Minibinder design against a Clostridia DUF370 domain-containing protein

Target sequence: MYLHIGKDKLIDDNNIIAILNIETLKEKENVENICKNMNFSDNIIDVSDGNKKSLIIIKEKKQTKGYISNISTITLEKRTNKIGGKR

Starting binder sequence: MSEVEEIKKILQEVIKLGIKHVHFFGNVSDAAAIAIARAARKRRSQRIRFSFEPKSAKELLKAFRQ

Here is the predicted structure of the unmutated complex.
């Protein structure tokens, strides 16, 4: 089951831990601090084209990664809840 | 790091940075679901929206009754 998160990027939603609404964060460094504290600062992939709405935290094979997306958390939630019917 | 500890670290950052909406996915253990539900209850005055996939809701409701 794959979730589109921007720039034609698809991720396996079975690997997603959480989606955070980052629209309220003041600067990019706040997102990097989250990634540093979660020990995945080298595994951040920005697909937002600068309009950072959500941080998607995934875990694959014990490795934690982050995606920065221009798609809102509400929209992403709707997509994941309807995987079988609305790809 | 265990799944529960990973979720607790996410919750710590959510509170620290003033994030108002976090969605957790439903492939979590019962212990992790309880930890999330307790954090959500403890933070109700901070107006942080927590949401879960449907298959985790049973344990969330159970944890809220404790």
């Amino acid at each position: 089951m794959y979730l589109h998160i921007g720039k034609d990027k698809l991720i396996d939603d079975n690997n997603i831990i959480a989606i955070l609404n980052i629209e309220t964060l003041k600067e990019k460094e706040n997102v990097e601090n989250i990634c540093k504290n979660m020990n995945f600062s080298d595994n951040i992939i920005d697909v937002s084209d600068g309009n950072k709405k959500s941080l998607i935290i995934i875990k694959e094979k014990k490795q934690t990664k982050g995606y920065i997306s221009n798609i809102s958390t509400i929209t992403l939630e709707k997509r994941t809840n309807k995987i079988g019917g609305k790809r | 790091m265990s799944e529960v500890e990973e979720i607790k670290k996410i919750l710590q950052e959510v509170i620290k940075l003033g994030i108002k909406h976090v969605h957790f996915f439903g492939n979590v253990s019962d212990a992790a679901a309880i930890a999330i539900a307790r954090a959500a209850r403890k933070r109700r005055s901070q107006r942080i929206r927590f949401s879960f996939e449907p298959k985790s809701a049973k344990e969330l409701l159970k944890a809220f009754r404790q």

The site centers on the target strand from Ile17 to Asn21, which pairs with the binder's first strand. The binder's first helix lies against target Leu20, Leu25, Ile34 and Met38, while its strands reach the target helix bearing Thr73, Glu77 and Thr80. All structures and outcomes here come from computational prediction, with no experimental check.

1. Lys9Glu/Lys42Glu reverses two charges. Binder Lys9, in the first helix, hydrogen-bonds to the backbone of target Asn37; Lys42, in the second, has no stable contact. Predicted affinity decreases relative to the starting design. The model cannot place this variant reliably. Glutamate cannot donate the lysine's hydrogen bond, though either replacement could be responsible.

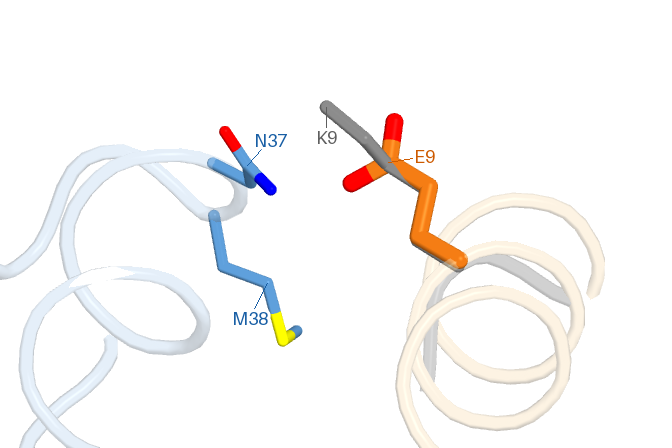
Lys9Glu near target Asn37 and Met38, with the old side chain gray, the new one orange and target residues blue. Only one of the repeated predictions is pictured each time, with dashes for its possible hydrogen bonds; the text goes by what most predictions agree on, which may be fewer bonds.

2. Leu17Tyr/His21Glu changes the first helix and strand. Binder Leu17 touches target Leu25, Asn30 and Ile34, while His21 pairs with target Asn21 and hydrogen-bonds to Thr73 and Glu77. Predicted binding holds steady, and the starting design stays. Tyr17 loses target Leu25; Glu21 trades the bond to target Glu77 for one to Asn21, so losses and gains may cancel.

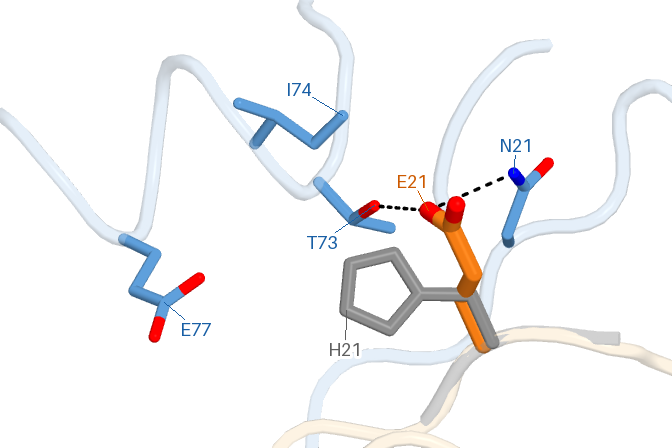
His21Glu with target Asn21, Thr73, Ile74 and Glu77.

3. Ile19Val shortens a binder loop residue resting against target Leu20 and Leu25. The model expects diminished binding. It finds no dependable arrangement for the complex, perhaps because valine is too short to fill this hydrophobic patch.

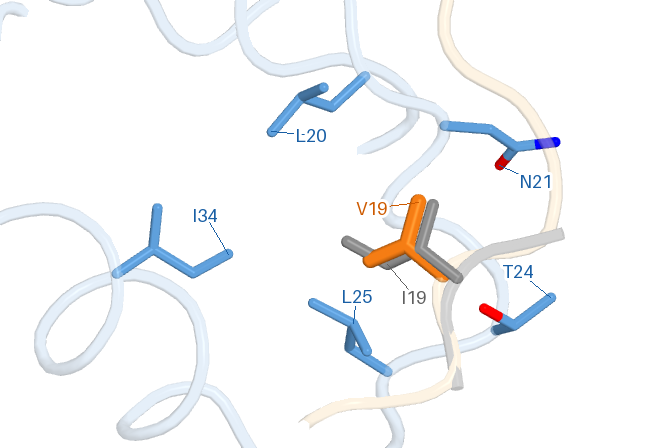
Ile19Val with target Leu20, Leu25 and Ile34.

4. Leu17Asn/His23Ile alters the binder leucine touching target Leu25, Asn30 and Ile34, and a strand histidine that pairs with target Ile19 and leans on Glu77. The variant is predicted to bind tighter and becomes the best design so far. Asn17 keeps target Leu25 and Ile34, while Ile23 adds side-chain contact with target Ile19 and Thr73. Isoleucine suits strands and nonpolar neighbors, but its contribution is not isolated.

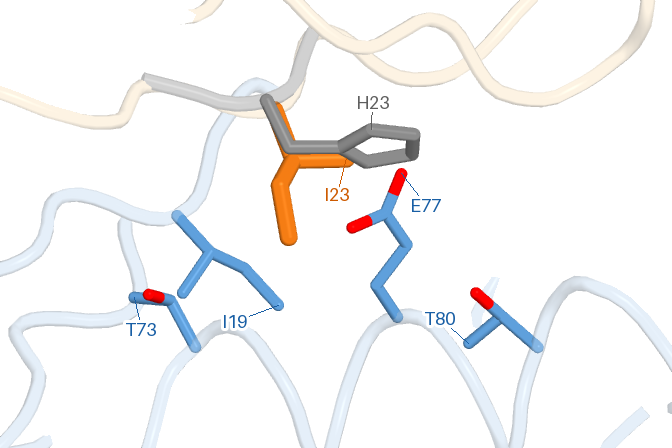
His23Ile with target Ile19, Thr73, Glu77 and Thr80.

5. Ile19Leu/Glu59Arg changes the binder loop residue now touching target Leu20 and Asn21, and a third-helix residue with no lasting contact. Predicted affinity increases, and both replacements are kept. Leu19 meets target Leu20 and Leu25, while Arg59 stays off the interface. Leucine's shape may fit the patch better, although the charge reversal could also contribute.

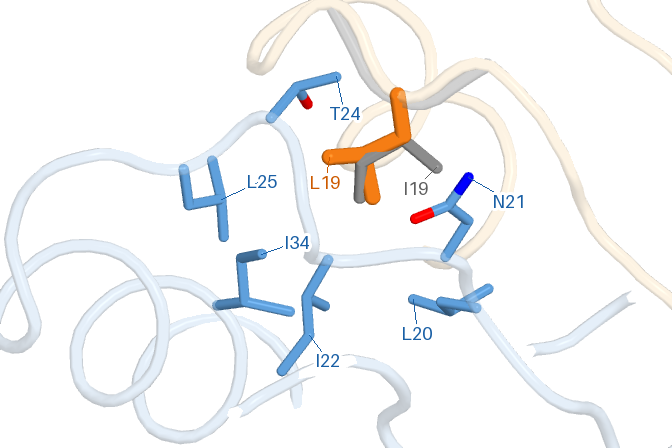
Ile19Leu with target Leu20, Asn21 and Leu25.

6. His21Glu alone replaces a binder histidine that lies against target Asn21 and hydrogen-bonds to Thr73. Modelled binding is lower than for the best design so far. Glu21 bonds to both residues, but binder Arg49 loses target Ile74 and binder Ser51 loses its bond to target Glu77. An acid near Glu77 may unsettle this edge of the interface.

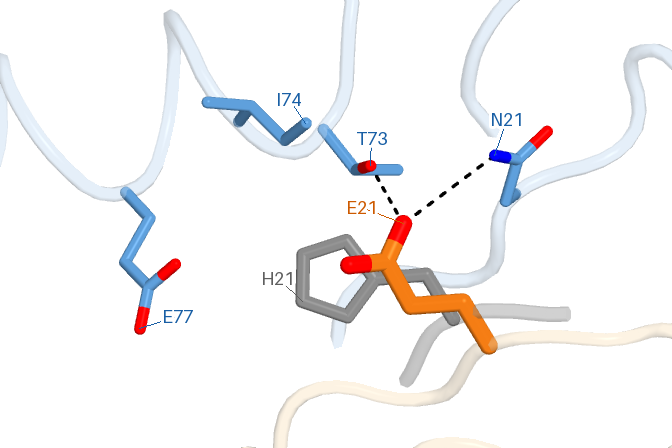
His21Glu beside target Asn21, Thr73 and Glu77.

7. Arg43Asn changes a binder loop residue with no persistent target contact. The model expects improved binding, and the replacement is carried forward. Asn43 also stays clear of the target, though binder His21 gains target Ile74. The contacts offer little explanation; the effect may be indirect.

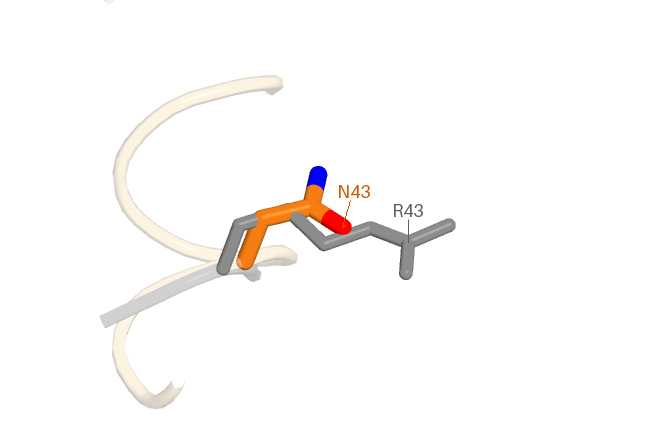
Arg43Asn, with no target residue close enough to draw.

8. Ile10Lys/Phe25Met replaces two hydrophobic binder residues. Ile10, in the first helix, sits against target Ala18, Met38 and Ile57; Phe25, just past the first strand, touches target Asp13, Ile16, Ile19 and Thr80. The variant is predicted to bind far more weakly than the best design so far. No reliable complex emerges. Burying a lysine is probably costly, and losing the ring may add to that.

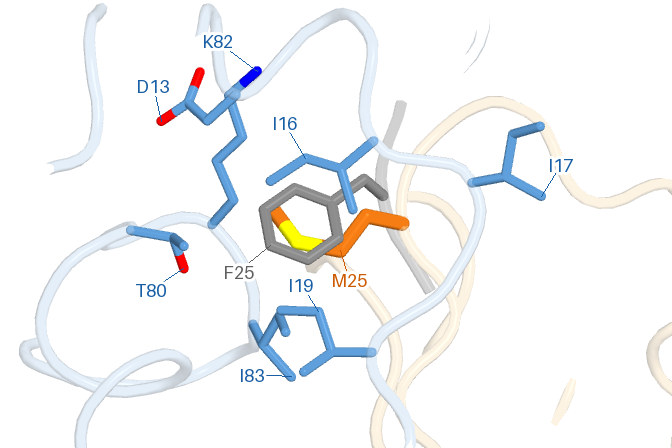
Phe25Met with target Asp13, Ile16, Ile19 and Thr80.

9. Phe25Ile/Ser51Ala removes the same ring and a second-strand hydroxyl that hydrogen-bonds to target Glu77. Predicted affinity decreases. Ile25 keeps target Ile16, Ile19 and Thr80 but not Asp13, Ala51 touches Glu77 without bonding, and binder Arg49 loses target Ile74. Both the smaller hydrophobe and the missing hydroxyl may matter.

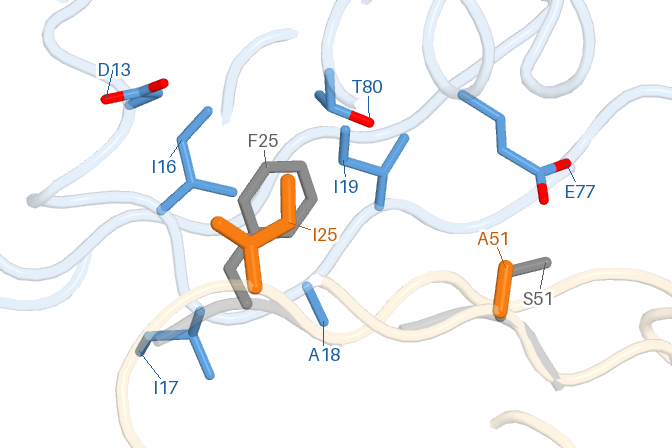
Phe25Ile/Ser51Ala with target Ile16, Ile19, Glu77 and Thr80.

10. Val22Thr/Arg49Tyr changes both binder strands. Val22 touches target Leu20, and Arg49 touches target Ile74 and forms a salt bridge with Glu77. Modelled binding is lower. Thr22 still meets Leu20, but Tyr49 makes no lasting contact and binder Ser51 loses its bond to Glu77. The lost charge pair or a hydroxyl beside leucine could explain the drop.

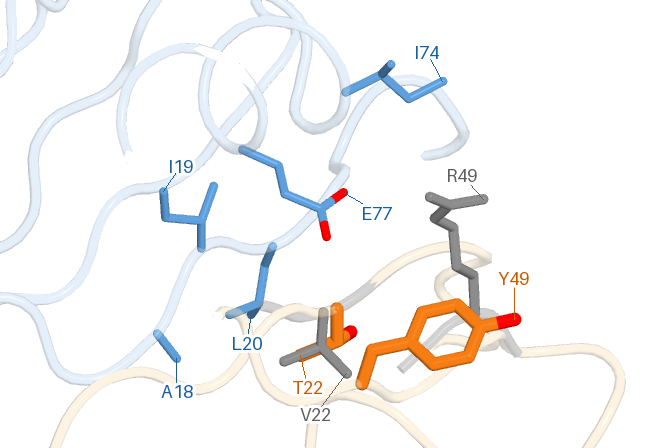
Val22Thr/Arg49Tyr with target Leu20, Ile74 and Glu77.

11. Met1Ser/His21Arg changes the binder's first residue, which grazes target Met38, Asn39 and Lys59, and the histidine against target Asn21, Thr73 and Ile74. The model expects essentially unaltered binding, and neither replacement is kept. Ser1 has no stable contact. Arg21 forms a salt bridge with target Glu77 as binder Arg49 loses its own, suggesting an exchange without net gain.

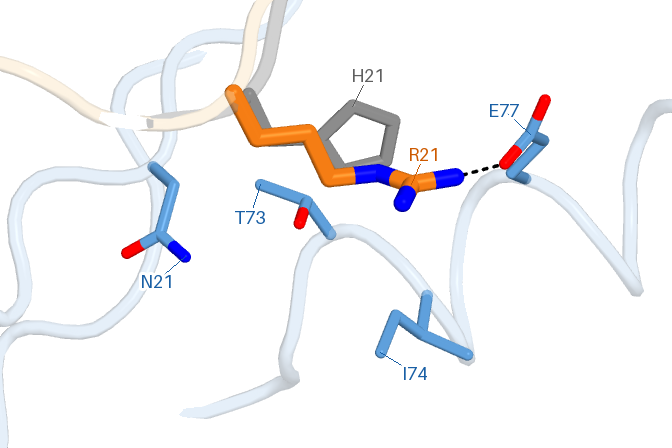
His21Arg with target Asn21, Thr73, Ile74 and Glu77.

12. Ile10Phe/Phe25Asn enlarges the binder residue against target Ala18, Met38 and Ile57, and makes polar the one against target Asp13, Ile16, Ile19 and Thr80. The variant is predicted to bind much more weakly. Phe10 adds target Leu20, but binder Val14 loses it and binder Glu6 loses target Thr64. Asn25 bonds to the backbone of target Asp13 and Ile16 while giving up Ile19 and Thr80. Crowding at the helix and lost hydrophobic cover are both plausible causes.

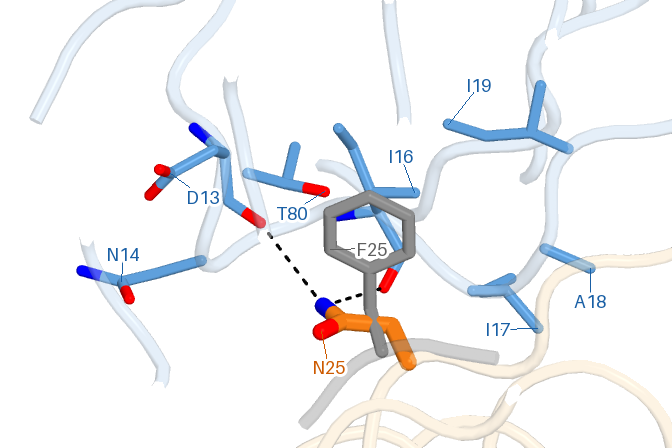
Phe25Asn with target Asp13, Ile16, Ile17 and Ile19.

13. His21Glu/Lys55Ala replaces the binder histidine against target Asn21, Thr73 and Ile74, and a third-helix lysine that brushes target Asn14. Predicted affinity increases, making this the best design so far. Glu21 hydrogen-bonds to target Asn21 and Thr73 despite the like charge of nearby Glu77, and Ala55 makes no stable contact. Binder Arg49 loses its salt bridge, while binder Leu19 gains target Ile22 and binder Ile23 and Phe25 gain target Ile83. Since His21Glu alone fared worse earlier, the gain may depend on Ala55 or the intervening Arg43Asn.

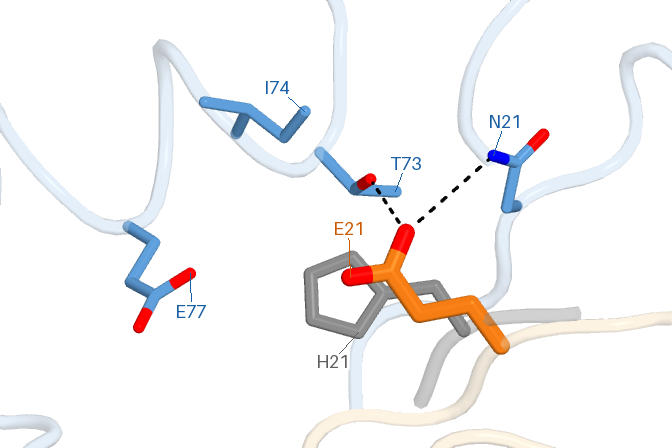
His21Glu among target Asn21, Thr73, Ile74 and Glu77.

14. Glu53Ser shortens a second-strand binder residue lying against target Lys82. Modelled binding is far lower. Ser53 makes no lasting contact, and binder Phe50 loses its backbone hydrogen bond to target Arg87. The long, acidic glutamate may help hold the target's basic tail in place.

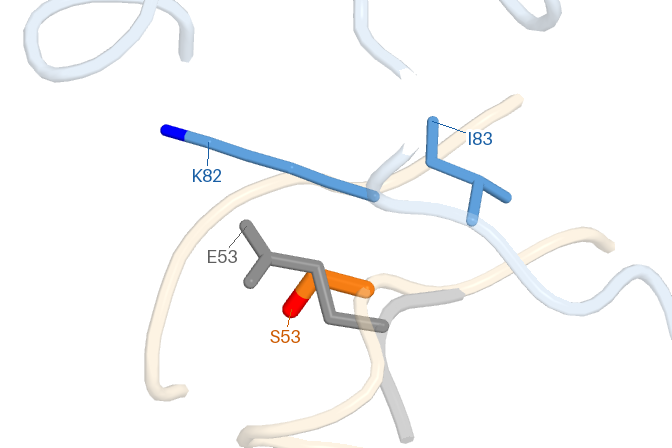
Glu53Ser with target Lys82 and Ile83.

15. Glu6Asp/Glu53Trp changes that same glutamate beside target Lys82, and one in the first helix that forms a salt bridge with target Lys59 and a hydrogen bond with Thr64. The model expects greatly diminished binding. Asp6 keeps only the salt bridge. Trp53 meets target Thr80, Asn81 and Gly84 instead of Lys82, and binder Ile23 and Phe25 lose target Ile83. Shorter reach at position 6 and a disturbed target tail may both count.

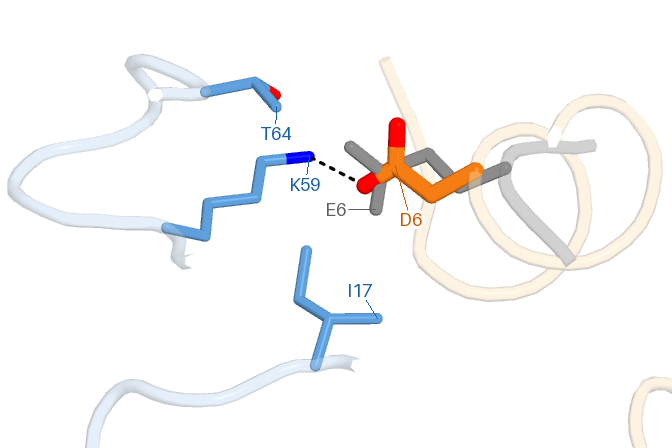
Glu6Asp with target Ile17, Lys59 and Thr64.

16. Phe25Tyr/Phe64Tyr adds a hydroxyl to two binder rings. Phe25 contacts target Ile16, Ile19, Thr80, Lys82 and Ile83; Phe64, in the third helix, contacts target Arg87. The variant is predicted to bind far more weakly. Tyr25 hydrogen-bonds to Thr80 but loses Lys82 and Ile83, and Tyr64 loses Arg87. Either hydroxyl may interfere with seating the target's tail.

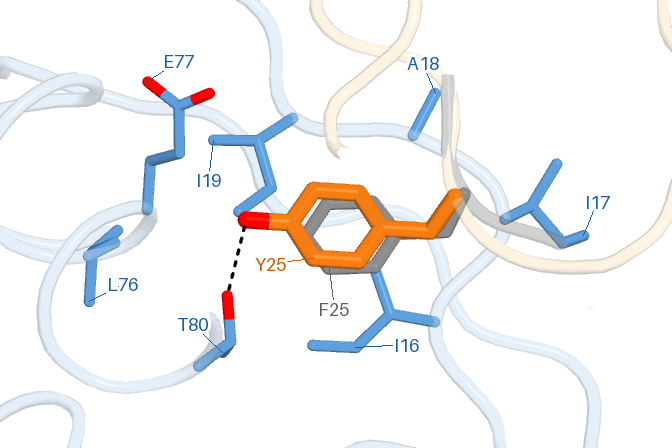
Phe25Tyr with target Ile16, Ile19 and Thr80.

17. Pro54Glu replaces a proline at the start of the binder's third helix, against target Gly84. Predicted affinity increases, and the replacement is kept. Glu54 only skims target Lys82 and Gly84, so direct contact does not explain the gain. A freer backbone or extra negative charge near the basic tail may help.

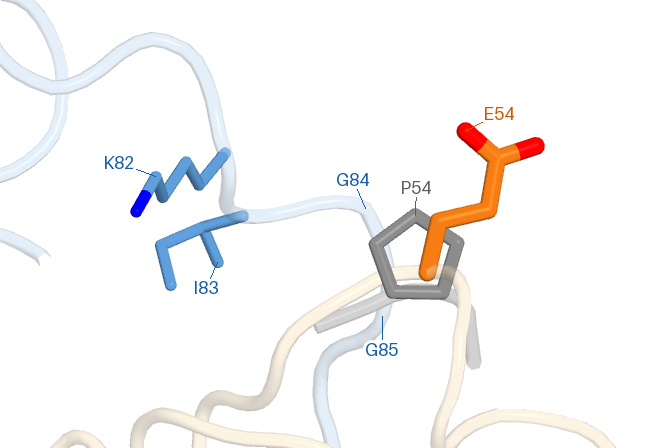
Pro54Glu with target Lys82, Ile83, Gly84 and Gly85.

The best design overall is variant 17, predicted to bind far better than the start. It carries Leu17Asn/Ile19Leu/His21Glu/His23Ile/Arg43Asn/Pro54Glu/Lys55Ala/Glu59Arg.

Final binder sequence: MSEVEEIKKILQEVIKNGLKEVIFFGNVSDAAAIAIARAARKNRSQRIRFSFEEASAKRLLKAFRQ

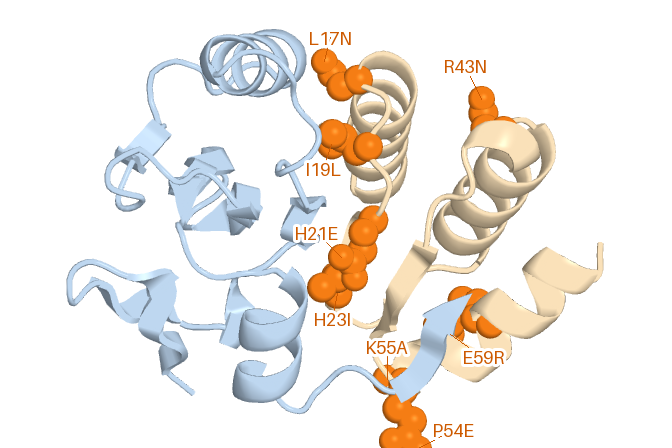
The final complex, with the target pale blue, the binder pale orange and side chains that differ from the start as orange spheres.

The predictions favor a binder that pairs its backbone with the target strand from Ile17 to Asn21 and covers both flanks with hydrophobic side chains. On one flank, binder Ile10 meets target Ala18, Met38 and Ile57, and binder Val14 and Leu19 meet target Leu20. On the other, binder Ile23 and Phe25 cover target Ile19 and Ile83. At the edges, they favor long acids: binder Glu6 by target Lys59 and Thr64, and binder Glu53 by target Lys82. Binder Phe50 and Phe52 pair with the backbone of the target's tail, and binder Phe64 rests against target Arg87. Binder position 21 can take several polar side chains, depending on context.

The clearest things to avoid are shortening binder position 19 to valine or position 53 to serine. Every variant replacing binder Ile10 or Phe25 is also predicted to bind worse, though each carries a second replacement. Added hydrogen bonds or salt bridges do not by themselves ensure better predicted binding.